# Mutating an antibody Fv against a Mesorhizobium DUF6894 protein

The target is a DUF6894 domain-containing protein from Mesorhizobium. Its site spans strands, loops and a helical face, mixing acidic side chains with hydrophobic ones.

Target sequence: MARFFFDLTDNGTSFPDTEGTDLPSLEAAEDEAARALLEIARDNMPDGAYRQVVLHVHDGTSAPVFVVKVTFELMRNGSLPARSV

Starting Fv: VH: EVQLVESGGGLVQPGGSLRLSCAASGFDIKDHYMNWVRQAPGKGLEWVGEIENIHDGSTTHYAESVKGRFTISRDDSKNSLYLQMNSLKTEDTAVYYCARFLRSIYETVLYGRRPDPWGQGTTVTVSS VL: DIVMTQTPLSLSVTPGQPASISCKSSQSLVSKNGRTYLNWVLQKPGQSPQRLIYEASNRDSGVPDRFSGSGSGTDFTLKISRVEAEDVGVYYCMQILSLITFGQGTKLEIK

The two are predicted to dock like this:
Amino acid sequence: MARFFFDLTDNGTSFPDTEGTDLPSLEAAEDEAARALLEIARDNMPDGAYRQVVLHVHDGTSAPVFVVKVTFELMRNGSLPARSV
Amino acid sequence: EVQLVESGGGLVQPGGSLRLSCAASGFDIKDHYMNWVRQAPGKGLEWVGEIENIHDGSTTHYAESVKGRFTISRDDSKNSLYLQMNSLKTEDTAVYYCARFLRSIYETVLYGRRPDPWGQGTTVTVSS
Amino acid sequence: DIVMTQTPLSLSVTPGQPASISCKSSQSLVSKNGRTYLNWVLQKPGQSPQRLIYEASNRDSGVPDRFSGSGSGTDFTLKISRVEAEDVGVYYCMQILSLITFGQGTKLEIK
Repeated sequence: MARFFFDLTDNGTSFPDTEGTDLPSLEAAEDEAARALLEIARDNMPDGAYRQVVLHVHDGTSAPVFVVKVTFELMRNGSLPARSV
Repeated sequence: EVQLVESGGGLVQPGGSLRLSCAASGFDIKDHYMNWVRQAPGKGLEWVGEIENIHDGSTTHYAESVKGRFTISRDDSKNSLYLQMNSLKTEDTAVYYCARFLRSIYETVLYGRRPDPWGQGTTVTVSS
Repeated sequence: DIVMTQTPLSLSVTPGQPASISCKSSQSLVSKNGRTYLNWVLQKPGQSPQRLIYEASNRDSGVPDRFSGSGSGTDFTLKISRVEAEDVGVYYCMQILSLITFGQGTKLEIK
């Protein structure tokens, strides 16, 4: 068992996790982070051209053990292949 | 370990005032919705009010039965929640609990597996 | 305000037998994101309340699997497959969608 902290950033807004969760392994923490991230991204459907949701997972130290992110981008004009000619 | 401890209960006359405190440990209360719930002798649970987390603006809401008389506040530096009770009535006699209910979208998704801690309660008796 | 109505208000059960508690809300507890904002809370004699079930059907850590929550929208059920002596107390449903409202409580006793 180890304690992991799931700090969330949603389009730059920070939601720090100071409580933490005891999980049996690093793999369990990765699975939990991925599940939570996808649920947050789904539940907060994009209402513009860009949204990035990031979980910075750490063990109580200042550096993350791993990071998971989802980025939504609506690309108009300049993201499409240029016309031939 | 998350823990909530209430204090400040006691005997007070109708029309009087009392301030309850709730000290939290194991988490930062500013990051969560925090609540007061009361239970009159022999009765069920009654929600009193809430203060929203700092990310949602720390807005307060109250049950109609206490609106205008009770005020909820938070002191982030002391990690403490307060209930200021004014113009007390005999109907306010109850055990008062502070509690965390995971309620915002981020709390329910990230923290829904975590406990909803309740304090042990503090008794307020309003009588002549 | 969302009104929460529990039935029955009192329940006397022989140990080892099942128990079932119904909770109805005056409006849907499903938010636009598809989550159900319904919890079940137990207050054992002389103790503070404690959460048993969150989001209608998820057991809290340490809650025995004989407890199960079900339902959607406005109709919810808490079941105990085999009641034990330690299960005595008052069970509340509570909604957390729009402010907070408790049901009246269901007192479970062993006969």

All structures here are predicted, and every outcome is computed from them rather than measured. HC and LC mark the antibody's heavy and light chains, each numbered sequentially; residues without a chain label belong to the target. Each variant is built on the working design, the best so far.

## HC Ile105Pro

HC Ile105, in CDR-H3, rests against Asp43. In the prediction, the proline variant looks like neither a better nor a worse binder than the starting design, which we keep. Proline finds no lasting contact, and HC Asp28 loses its hydrogen bond to Thr18, so neither interaction seems decisive.

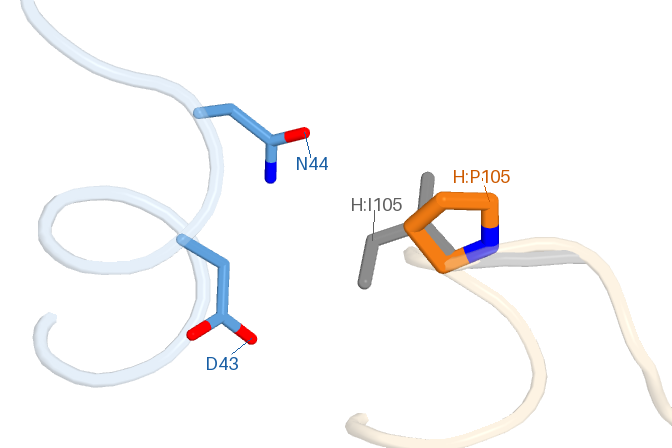
HC Ile105Pro beside Asp43 and Asn44, with the old side chain gray, the new one orange and target residues blue. Each close-up shows one of several predicted models, with close polar atoms joined by dashes; the text follows the consensus of the predictions, so the two can differ.

## HC His55Asn + Tyr111His

HC His55, in CDR-H2, lies against Phe15, and HC Tyr111, in CDR-H3, against Asp17. The computed verdict on this pair is favorable, and it becomes the working design.

HC Asn55 hydrogen-bonds to the Ser14 backbone, while HC His111 has no stable partner. Next door, HC Leu110 leaves Ile40 and Leu55 for Phe6. Either the new bond or the repacking could explain the gain.

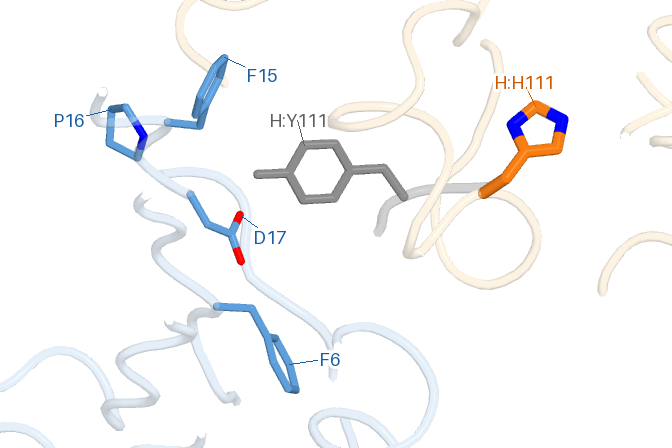
HC Tyr111His with Phe6, Phe15, Pro16 and Asp17.

## HC Asn55Val + Arg114Leu

HC Asn55 holds the Ser14 backbone. HC Arg114, in CDR-H3, forms a salt bridge with Asp17, lies along Glu19 and Gly20, and hydrogen-bonds to Thr21. Predicted engagement falls far below that of the working design. The Fv cannot be placed reliably, plausibly because neither aliphatic replacement can make those polar interactions.

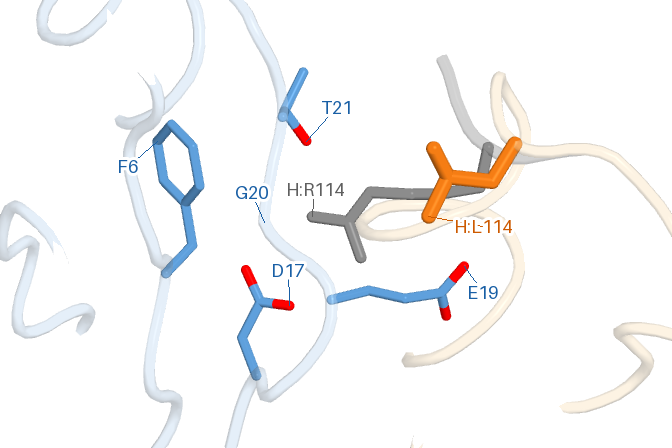
HC Arg114Leu with Asp17, Glu19, Gly20 and Thr21.

## HC Arg113Gly + Arg114Tyr

HC Arg113 touches Thr21 and pairs with Glu32, while HC Arg114 pairs with Asp17. Modelled binding after these mutations is sharply reduced. No dependable pose emerges; removing adjacent positive charges from an acidic interface is the likely cause.

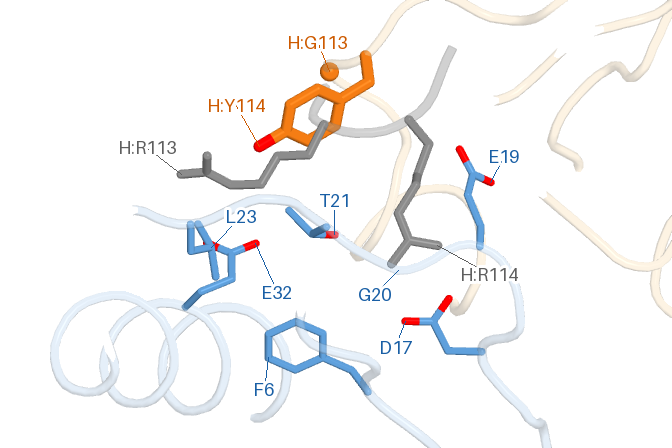
HC Arg113Gly + Arg114Tyr with Asp17, Glu19, Thr21 and Glu32.

## HC Asn55Ser + Tyr106Leu

HC Asn55 bonds to Ser14. HC Tyr106, in CDR-H3, nestles among Leu8, Asp10, Phe15 and Ile40, hydrogen-bonding to Asp10, Asn44 and Arg51. This variant is predicted to bind worse.

Serine loses the backbone bond, and leucine only grazes Phe6, Leu8 and Leu55. Tyrosine's ring and hydroxyl probably suit this partly polar pocket, although serine may share the blame.

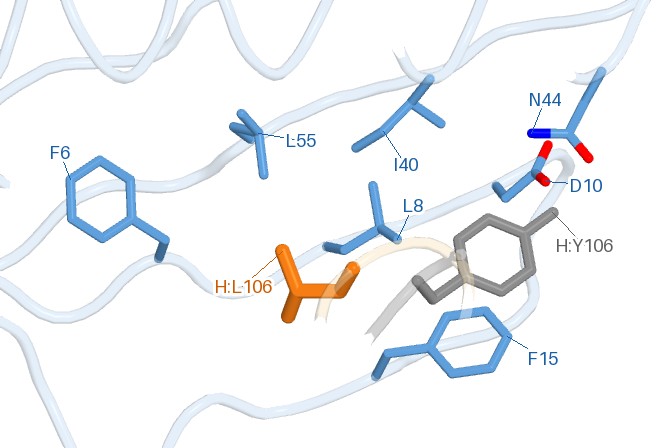
HC Tyr106Leu with Leu8, Asp10, Phe15, Ile40 and Asn44.

## HC Phe27Thr + Leu110Val

HC Phe27, in CDR-H1, leans on Glu19, and HC Leu110 on Phe6 and Glu32. In the model, this looks like a worse binder than the working design.

Threonine hydrogen-bonds to Glu19, valine retains only Phe6, and LC Asn33 gains a hydrogen bond to Asp43. The new bonds apparently do not repay the packing lost with smaller side chains.

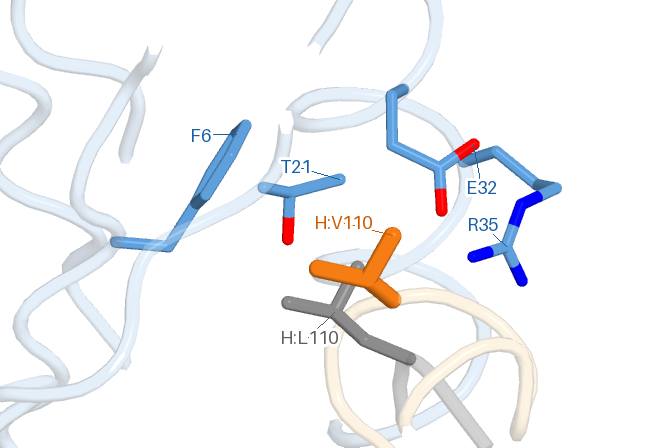
HC Leu110Val with Phe6, Thr21, Glu32 and Arg35.

## HC Arg113Asn + Arg114Ile

Here an amide and a branched hydrocarbon replace the arginines that pair with Glu32 and Asp17. The computed verdict is strongly unfavorable. The complex has no trustworthy arrangement, presumably because neutral side chains cannot restore the salt bridges.

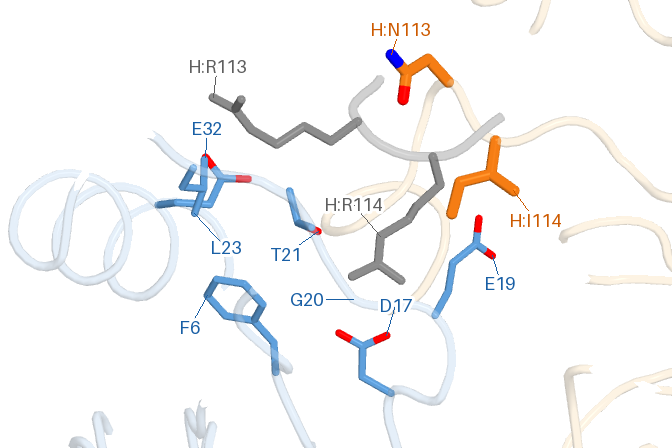
HC Arg113Asn + Arg114Ile with Asp17, Glu19, Thr21 and Glu32.

## HC Arg100Thr + Arg114Gly

HC Arg100, at the base of CDR-H3, forms a salt bridge with Glu19, within the stretch that HC Arg114 grips. Predicted engagement is greatly reduced, leaving the pose uncertain. Lost charge is again a reasonable explanation, and glycine may also loosen the loop.

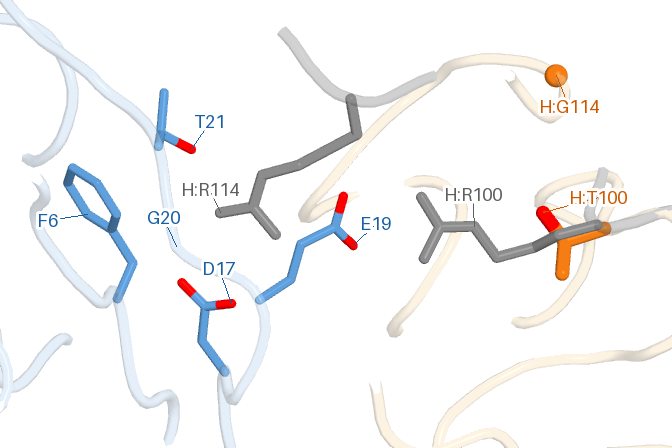
HC Arg100Thr + Arg114Gly, laid onto the working design's pose, with Asp17, Glu19 and Thr21.

## HC Gly26Lys + Phe27Lys

In CDR-H1, HC Gly26 brushes Thr18 and Glu19, and HC Phe27 rests on Glu19. Expected binding after these mutations is much weaker, with no reliable pose to inspect. Adding positive charge near an acid is evidently not enough; perhaps the loop needs glycine's backbone freedom or the ring's packing.

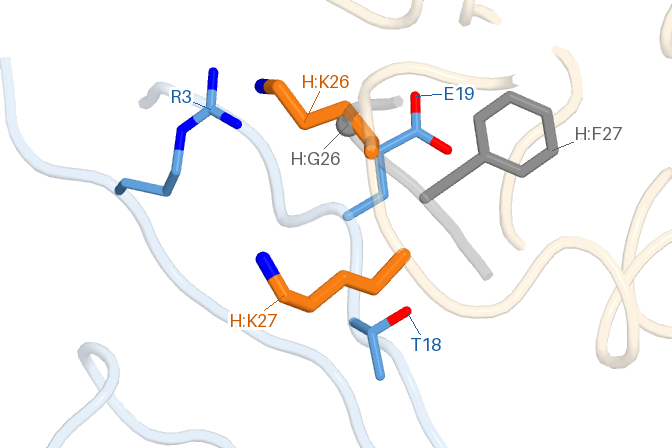
HC Gly26Lys + Phe27Lys, laid onto the working design's pose, with Arg3, Thr18 and Glu19.

## HC Arg113Tyr + Arg114Tyr

Both arginines touch Thr21 while reaching their acidic partners, Glu32 and Asp17. The double tyrosine variant is predicted to bind far worse. It finds no convincing placement, suggesting that bulk and hydroxyl groups cannot stand in for charge.

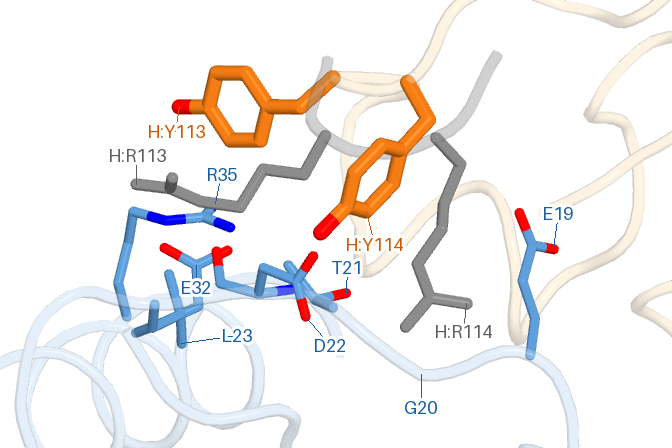
HC Arg113Tyr + Arg114Tyr, laid onto the working design's pose, with Glu19, Thr21 and Glu32.

## HC Leu110Phe

HC Leu110 contacts Phe6 and Glu32. The phenylalanine variant looks like a better binder in the prediction and becomes the working design. Its ring keeps Phe6 and exchanges Glu32 for Ala36. This mutation stands alone, so it earns the credit: a larger aromatic probably fills the hydrophobic space between strand and helix better.

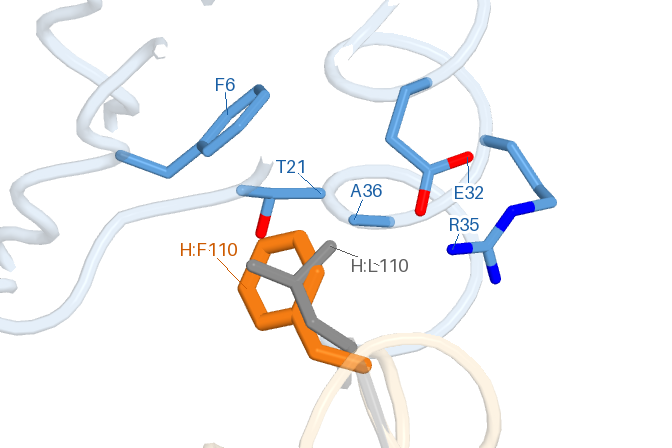
HC Leu110Phe with Phe6, Glu32 and Ala36.

## HC Arg100Asn + Arg113Ser

HC Arg100 pairs with Glu19, and HC Arg113 with Glu32. The computed verdict is heavily unfavorable, and the binding geometry is unresolved. HC Arg114 is still present, so it apparently cannot hold the interface without help from these other arginines.

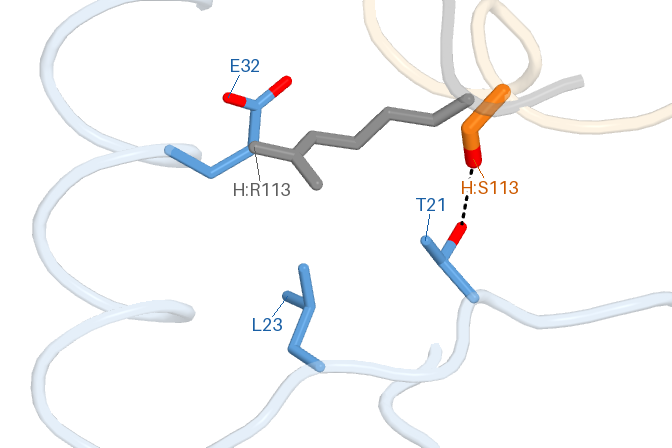
HC Arg113Ser with Thr21, Leu23 and Glu32.

## HC Asp31Tyr + Val109Ala

HC Asp31, in CDR-H1, touches Pro16. HC Val109, in CDR-H3, meets Ala36, Glu39 and Ile40, and its backbone hydrogen-bonds to target Arg35. Predicted engagement improves, and both mutations join the working design.

Tyrosine covers Pro16 and Thr18, while alanine gives up only Glu39. Broader loop packing, less negative charge or an easier fit against the helix could each contribute.

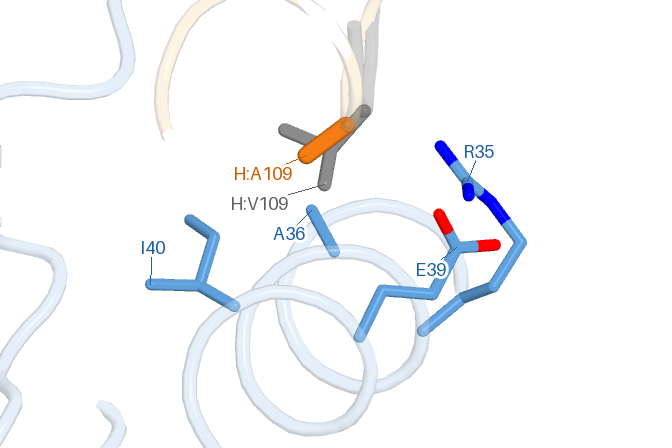
HC Val109Ala with target Arg35, Ala36, Glu39 and Ile40.

## LC Arg35Lys

LC Arg35, in CDR-L1, makes salt bridges with Glu39 and Asp43 but sits near the like-charged Arg42. Modelled binding after the swap is about unchanged, so arginine stays. Lysine keeps both bridges, rests on Glu39 and avoids the close approach to Arg42, suggesting that either cation serves.

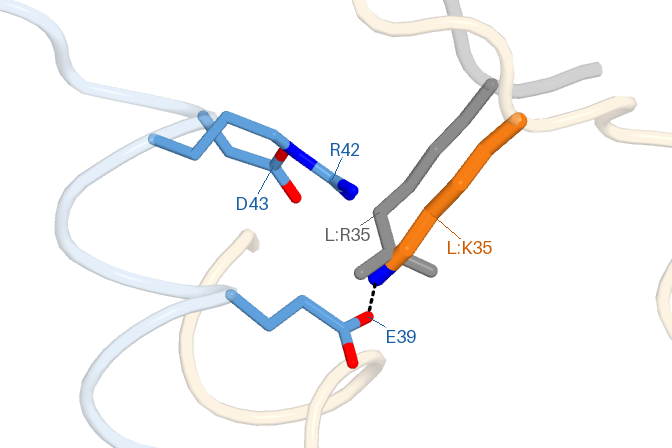
LC Arg35Lys with Glu39, Arg42 and Asp43.

## HC Ala109Arg + Arg114Tyr

HC Ala109 sits against Ala36 and Ile40, with its backbone bonded to target Arg35; HC Arg114 now bridges both Asp17 and Glu19. This variant is expected to bind far worse.

HC Arg109 gains salt bridges to Glu32 and Glu39 but loses the backbone bond, and HC Tyr114 makes no persistent contact. Among other shifts, HC Tyr106 leaves Phe15. New charge pairs on the helix seem unable to replace those on the loop, though arginine's bulk may itself be disruptive.

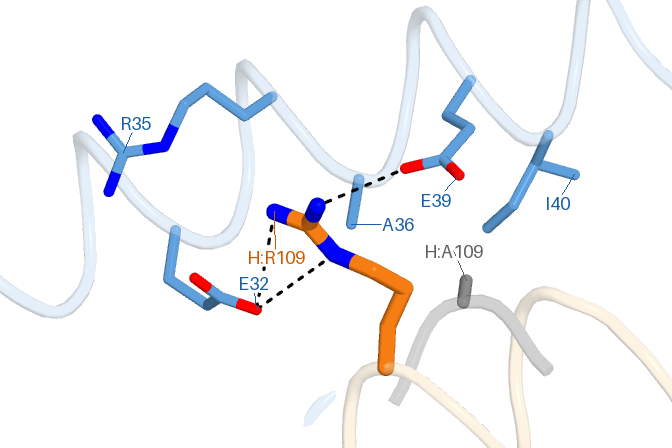
HC Ala109Arg with Glu32, Ala36, Glu39 and Ile40.

## HC Tyr31Trp + Pro115His

HC Tyr31 covers Pro16 and Thr18, while HC Pro115, in CDR-H3, just reaches Glu19. As modelled, the variant looks neither better nor worse than the working design and is not kept. Tryptophan retains only Pro16, and histidine has no consistent partner, so the lost contacts may be peripheral.

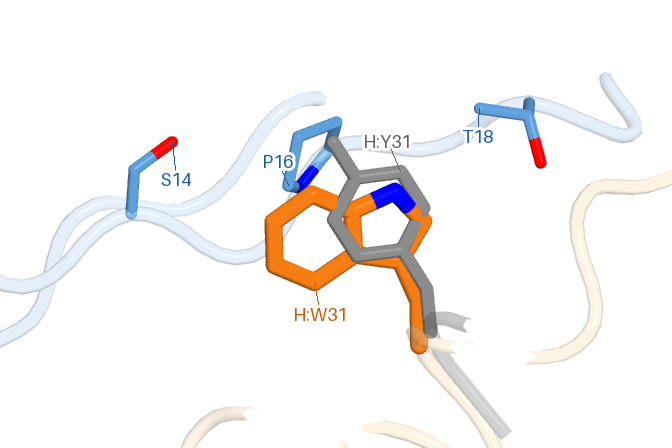
HC Tyr31Trp with Ser14, Pro16 and Thr18.

## HC Asp31Tyr + His55Asn + Val109Ala + Leu110Phe + Tyr111His

The best design overall carries these five mutations. It is predicted to bind far better than the starting Fv, with a confidently modelled interface.

Final Fv: VH: EVQLVESGGGLVQPGGSLRLSCAASGFDIKYHYMNWVRQAPGKGLEWVGEIENINDGSTTHYAESVKGRFTISRDDSKNSLYLQMNSLKTEDTAVYYCARFLRSIYETAFHGRRPDPWGQGTTVTVSS VL: DIVMTQTPLSLSVTPGQPASISCKSSQSLVSKNGRTYLNWVLQKPGQSPQRLIYEASNRDSGVPDRFSGSGSGTDFTLKISRVEAEDVGVYYCMQILSLITFGQGTKLEIK

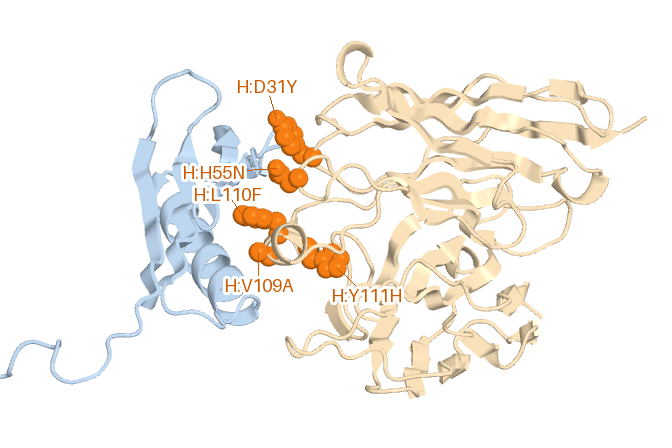
The whole final complex, with the target pale blue, the Fv pale orange and side chains that differ from the start as orange spheres.

## What this target wants

The predictions favor well-placed arginines in CDR-H3: HC Arg100 against Glu19, HC Arg113 against Glu32, and HC Arg114 against Asp17 and Glu19. Every variant that removes any of them fares far worse, although none is mutated alone.

They also favor aromatic packing, with HC Tyr106 in the pocket around Leu8, Asp10 and Phe15, and HC Phe110 against Phe6 and Ala36. Paired mutations lend more tentative support to a small residue at HC 109, aromatics at HC 27 and 31, and asparagine at HC 55. LC 35 accepts arginine or lysine, and HC 105 tolerates proline.

They argue against neutralizing the CDR-H3 arginines or trading one for a charge elsewhere, shrinking HC 106 or 110, and placing lysines together at HC 26 and 27.